# Side-chain changes in a minibinder for integration host factor subunit alpha

Our target is integration host factor subunit alpha from Vibrio.

Target sequence: MTDTTLEKNLTKKDIVQRLVDQHNFTTKDATALVETFFNEIKETIAGGEPLKLSNFGNFNINHKRSRPGRNPKTGDEVMISERRVVTFSPSDNFKNEVQTAFESRL

Starting minibinder sequence: SPDEMSPRDRRRYEIAADALESRIRRNPGAGSEDLREILAELRAALRSNRRRRGLYAAFAFLAYVRFGLRLRAFFRQ

Backbone model:
Amino acid sequence: MTDTTLEKNLTKKDIVQRLVDQHNFTTKDATALVETFFNEIKETIAGGEPLKLSNFGNFNINHKRSRPGRNPKTGDEVMISERRVVTFSPSDNFKNEVQTAFESRL
Amino acid sequence: SPDEMSPRDRRRYEIAADALESRIRRNPGAGSEDLREILAELRAALRSNRRRRGLYAAFAFLAYVRFGLRLRAFFRQ
Repeated sequence: MTDTTLEKNLTKKDIVQRLVDQHNFTTKDATALVETFFNEIKETIAGGEPLKLSNFGNFNINHKRSRPGRNPKTGDEVMISERRVVTFSPSDNFKNEVQTAFESRL
Repeated sequence: SPDEMSPRDRRRYEIAADALESRIRRNPGAGSEDLREILAELRAALRSNRRRRGLYAAFAFLAYVRFGLRLRAFFRQ
């Protein structure tokens, strides 16, 4: 029951749906919350700042080198820009709290 | 400074706080206590002008929705 890829598997649509269905939000309010929080996290990481959250975990940044690509409109070779691949490494405390919450719901 | 909120960050967090408050006002019952904790953290981030506090609130919210985790579980019981 360990999910070490929490942030990779979450989508904005999934979270909005859950907020509406299970937490009595309107779609408008749920969308506003999810957009805000996802964008703030994403933009912090995209700015190159590693994000370490005590008791939650670390967002690790892997830099992928620029490489040749192709402009689909012209067919010309272009450089695909340097990109960042983000992974989330949950803390032991986070993993324990997830396990505890799962067990308490049963 | 890098830990201060930009005007854009502040507007985004204010929108989020308004949405939480709107939900809590419509349904103020016992199911709202966890949302009130998250709202309080978000408001504290806005008052302190600390971007990192806002990120804690954002992550705590997402963990709450996905796993049912309460904010206080992460800050000593």

All the structures and binding effects that follow come from computation, not from experiment.

## 1. F74Y

We begin with F74Y, which leaves predicted binding essentially unchanged. Phe74, in binder helix 4, rests against the target's Asn55, Phe56 and Phe94. Tyrosine keeps that packing, reaches target Glu97 and hydrogen-bonds to the backbone of target Asn93. However, a backbone hydrogen bond to Asn55 goes, as does the salt bridge from binder Arg51 to target Glu49, so gains and losses may cancel. The starting design remains our reference, the best so far.

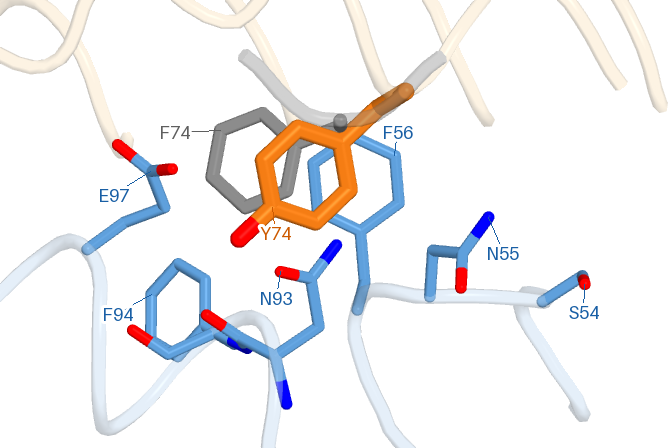
F74Y, with the old side chain in gray, the new one in orange, and target residues including Phe56, Asn93 and Phe94 in blue. Each close-up shows one of several predicted models, with close polar atoms joined by dashes; a bond that most other predictions lack is treated as absent in the text.

## 2. F74Q

At the same position, F74Q reduces predicted binding. Glutamine only grazes target Asn55 and gives up Phe56 and Phe94. Taken with the tyrosine result, this suggests that these target rings favor an aromatic partner.

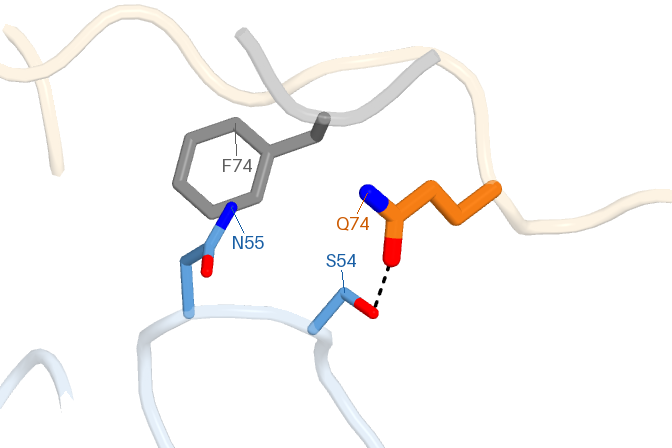
F74Q near target Ser54 and Asn55, with the old binder laid onto the new pose.

## 3. Y56G

With Y56G, in binder helix 3, predicted binding is sharply reduced. Tyr56 lies against target Leu53 and Phe56 and hydrogen-bonds to the backbone of Ser54. Glycine removes the side chain and may also loosen the helix, though this candidate cannot be placed reliably enough to inspect its contacts.

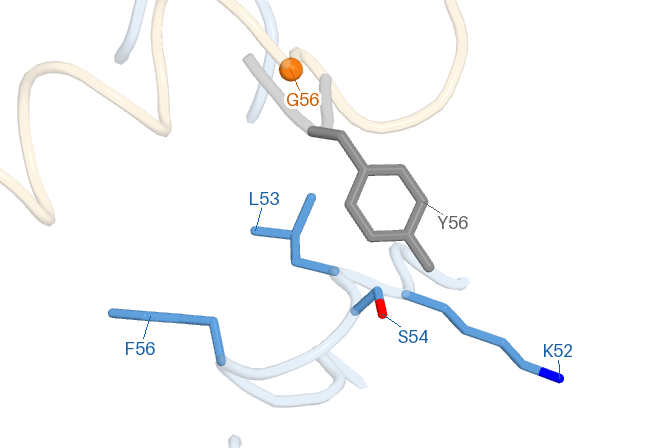
Y56G beside target Leu53, Ser54 and Phe56.

## 4. R23Y

In binder helix 1, R23Y greatly reduces predicted binding. Arg23 hydrogen-bonds to the target backbone at His23 and Asn24 while lying along Asn24 and Phe25. The tyrosine candidate has no dependable bound arrangement. Perhaps its large, rigid ring cannot fit where flexible arginine does.

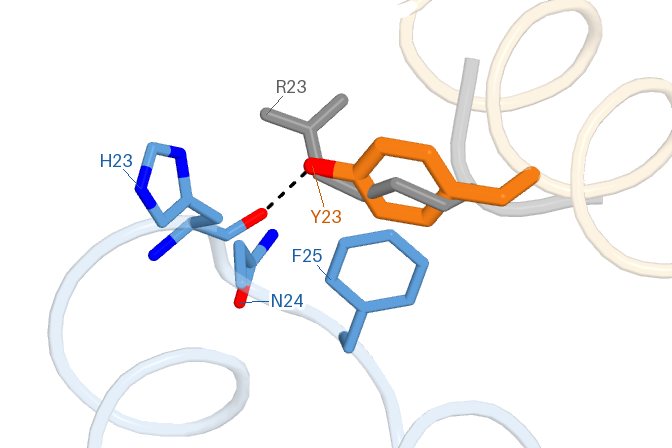
R23Y with target His23, Asn24 and Phe25.

## 5. R23H

Now take R23H: predicted binding is about unchanged. Histidine preserves the bond to the backbone of target His23 and the packing against Asn24 and Phe25, although binder Ser22 loses its hydrogen bond to target Asp29. A smaller ring with a nitrogen donor apparently does much of arginine's job. The reference keeps Arg23.

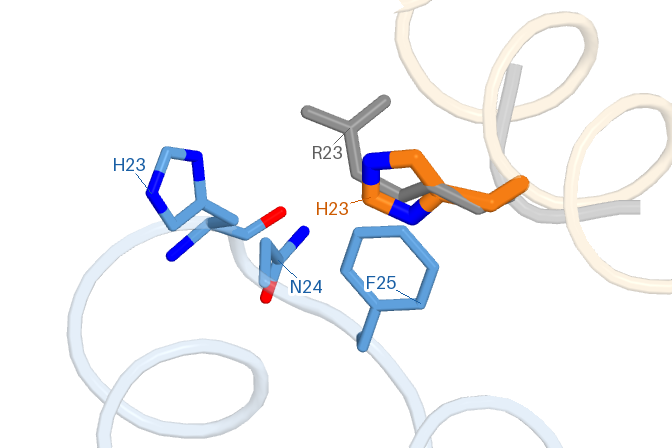
R23H with target His23, Asn24 and Phe25.

## 6. L42K

Predicted binding is strongly reduced by L42K. Leu42, in binder helix 2, touches target Phe37, and with lysine there is no convincing model of the complex. The likely problem is the cost of putting a charge into a hydrophobic contact.

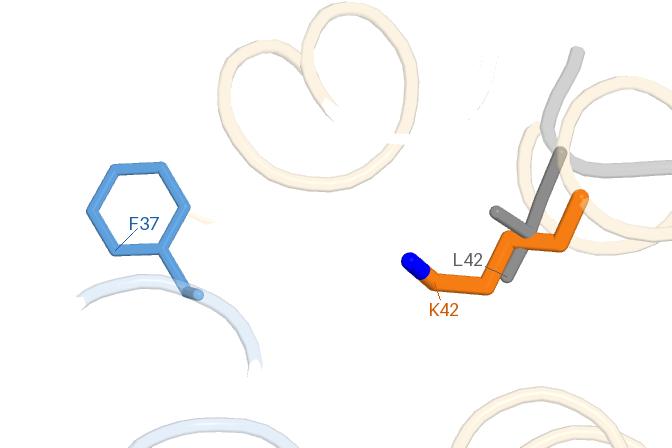
L42K next to target Phe37.

## 7. F59M

The change F59M leaves predicted binding much as it was. From helix 3, the binder's Phe59 reaches a hydrophobic cluster on the target: Leu53, Phe56, Phe59, Phe88 and Phe94. Methionine lets go of Phe88 and Phe94 but picks up target Ile41. A flexible nonpolar chain seems an adequate substitute, and the reference stays as it is.

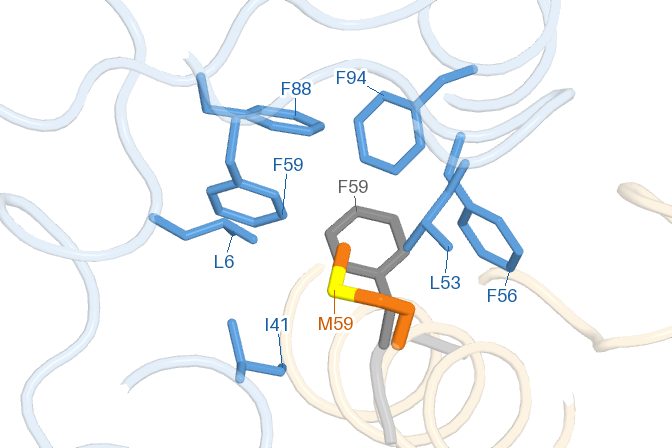
F59M among target residues including Ile41, Leu53, Phe56 and Phe59.

## 8. L69N

L69N, in the loop after binder helix 3, reduces predicted binding. Leucine sits against target Phe94, Glu97 and Val98, whereas asparagine makes no lasting contact. Other contacts shift too, but the simplest reading is that a polar amide suits this largely nonpolar patch poorly.

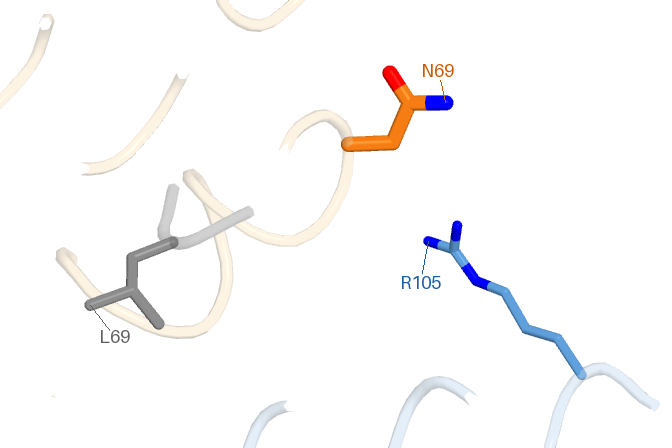
L69N and target Arg105, with the old binder laid onto the new pose.

## 9. L35M

With L35M, predicted binding is effectively unchanged. Leu35, in binder helix 2, meets target Phe25; methionine does too, and also reaches target His23. The extra contact brings no evident benefit, so leucine stays.

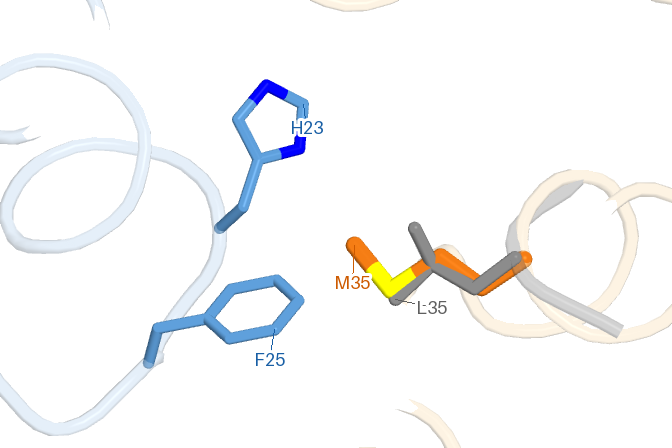
L35M beside target His23 and Phe25.

## 10. R26E

Reversing a charge with R26E reduces predicted binding. Arg26, in binder helix 1, forms a salt bridge with target Asp29 and a hydrogen bond to the backbone of Asn24. Glutamate holds on to neither, plausibly because it repels the aspartate and lacks arginine's hydrogen-bond donors.

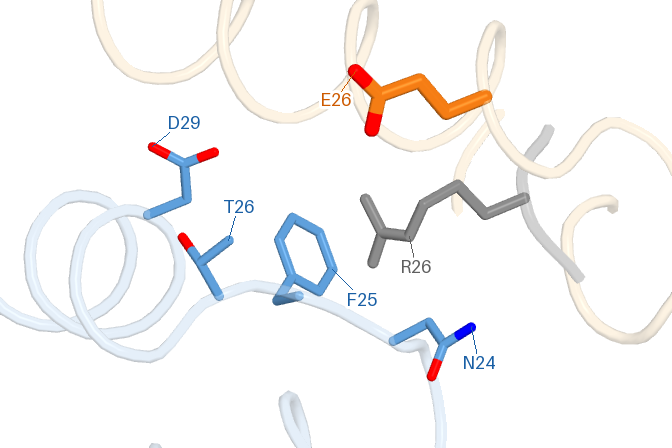
R26E near target Asn24, Phe25, Thr26 and Asp29.

## 11. A16F

For A16F, predicted binding is reduced. Ala16, in binder helix 1, fits against target Thr36 and Phe37. Phenylalanine keeps Thr36 but trades Phe37 for Leu33. Among other shifts, binder Leu35 leaves target Phe25, and binder Arg23 loses its bond to the backbone of target Asn24. The ring may be too bulky to fit without disturbing its surroundings.

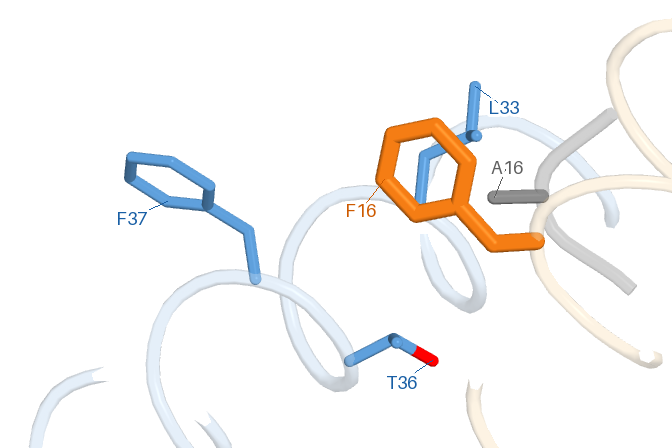
A16F against target Leu33, Thr36 and Phe37.

## 12. Y56R

Back in binder helix 3, Y56R improves predicted binding. Arginine retains tyrosine's contact with target Phe56, but in this model it lacks the Leu53 packing and the bond to the Ser54 backbone. Arginine can pair favorably with an aromatic ring, yet the contacts alone do not explain the gain. This candidate becomes the reference.

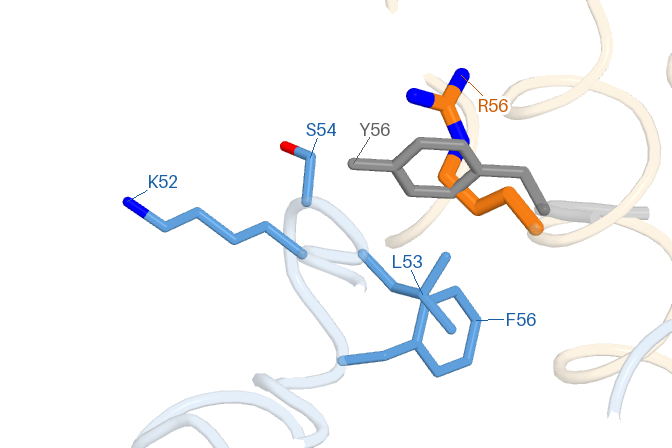
Y56R beside target Leu53, Ser54 and Phe56.

## 13. R12A

R12A reduces predicted binding severely. Arg12, in binder helix 1, forms salt bridges with target Glu40 and Glu43 and has a backbone hydrogen bond with Thr36. The alanine candidate finds no reliable placement, which suggests that pairing with this acidic patch helps anchor the helix.

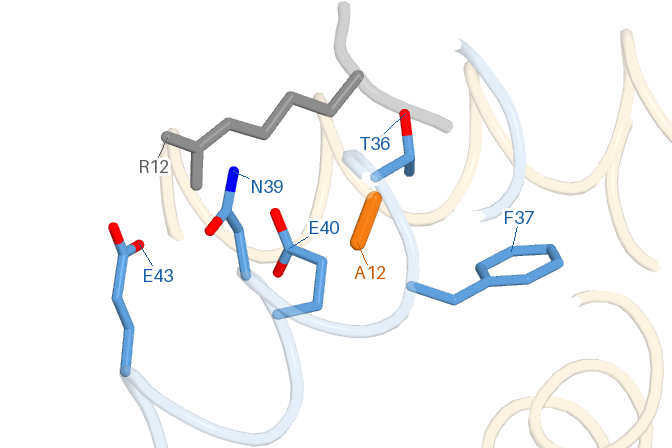
R12A laid onto the earlier design's pose, near target Thr36, Glu40 and Glu43.

## 14. L69Y

Returning to the binder loop, we see predicted binding reduced with L69Y. Tyrosine keeps target Phe94 but loses Glu97 and Val98, and elsewhere binder Arg56 parts from target Phe56. Since asparagine also fares worse, the site appears to favor both leucine's shape and its nonpolar character.

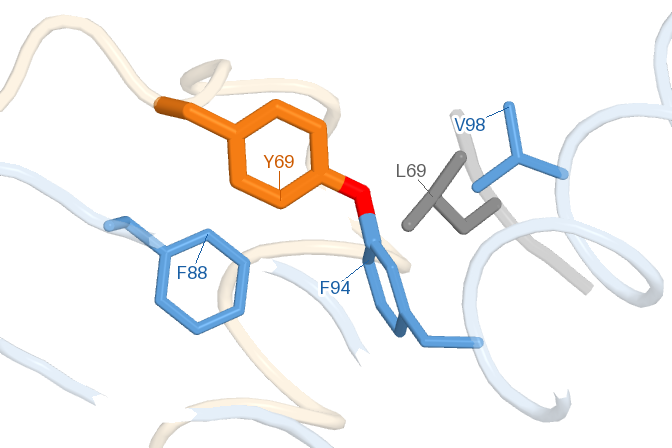
L69Y with target Phe88, Phe94 and Val98, the old binder laid onto the new pose.

## 15. A19L

With A19L, predicted binding is improved. Both alanine and leucine, in binder helix 1, touch target Asp29 and Leu33. Meanwhile binder Tyr13 and Ala16 lose contact with target Thr36, and binder Ser22 loses its bond to Asp29. Leucine may cover the same surface more fully, though no new partner accounts for the result. We carry it forward alongside Arg56.

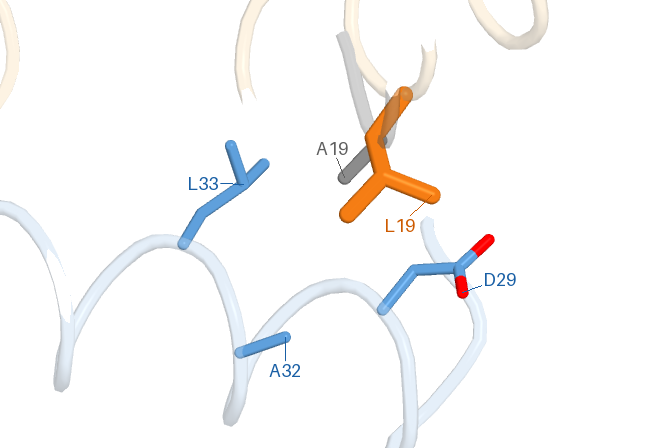
A19L against target Asp29, Ala32 and Leu33.

## 16. D9S

The change D9S improves predicted binding. In the reference, Asp9 in binder helix 1 holds a negative charge close to target Glu40 and Glu43. Serine instead hydrogen-bonds to Glu40, and binder Tyr13 now does so too. Some contacts go, including the bond from binder Arg51 to target Thr44, but replacing repulsion with hydrogen bonding probably outweighs them. Ser9 joins the reference.

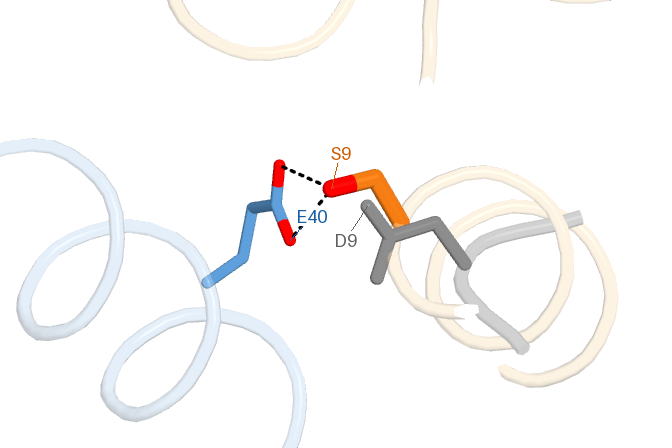
D9S next to target Glu40.

## 17. Q77N

Predicted binding is about unchanged with Q77N. At the binder's C terminus, glutamine and asparagine alike merely brush target Asn55, so shortening the side chain presumably matters little. The reference keeps Gln77.

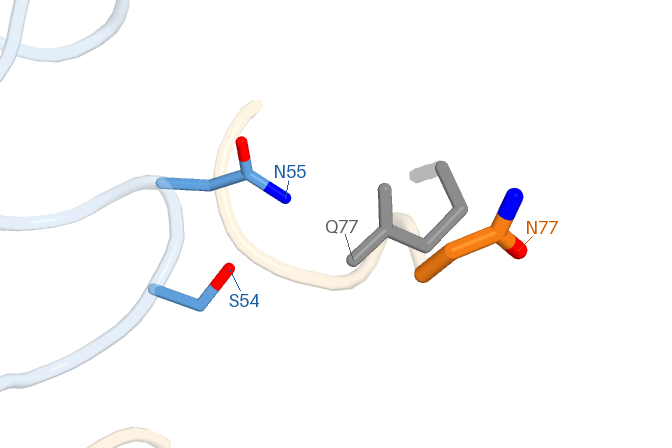
Q77N near target Ser54 and Asn55.

## What this target wants from a binder

The best design combines Y56R, A19L and D9S. Its predicted binding is greatly improved over the start, and its interface is modelled with confidence.

Final sequence: SPDEMSPRSRRRYEIAADLLESRIRRNPGAGSEDLREILAELRAALRSNRRRRGLRAAFAFLAYVRFGLRLRAFFRQ

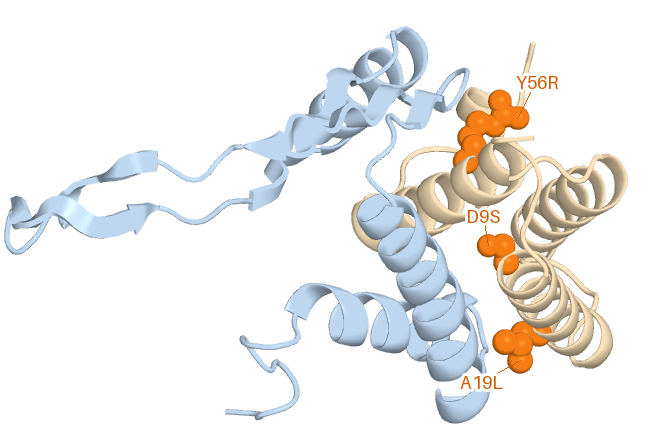
The whole final complex, with the target in pale blue, the binder in pale orange and the side chains from D9S, A19L and Y56R as orange spheres.

Along binder helix 1, the predictions favor complementing the target's acids. Arg12 pairs with target Glu40 and Glu43, Arg8 with Glu43, and Arg26 with Asp29, while position 9 does better as a small, neutral hydrogen-bonding residue. Binder position 23 accepts arginine or histidine to engage the target backbone. Size preferences are local: binder position 19 favors leucine over alanine, but position 16 favors alanine over phenylalanine.

Elsewhere, they mostly favor covering the target's hydrophobic surface. That means binder Leu42 on target Phe37, binder Leu69 on target Phe94 and Val98, and an aromatic ring at binder position 74 against target Phe56 and Phe94. Methionine is tolerated at binder positions 35 and 59. Arginine is the best residue tried at binder position 56, where the final model has it touching target Leu53 and Phe56 and bonding to the Ser54 backbone.

On the binder, the predictions argue against acids at positions 9 and 26, cutting back the side chains at 12 and 56, large rings at 16, 23 and 69, and lysine or polar amides in place of the hydrophobic residues at 42, 69 and 74.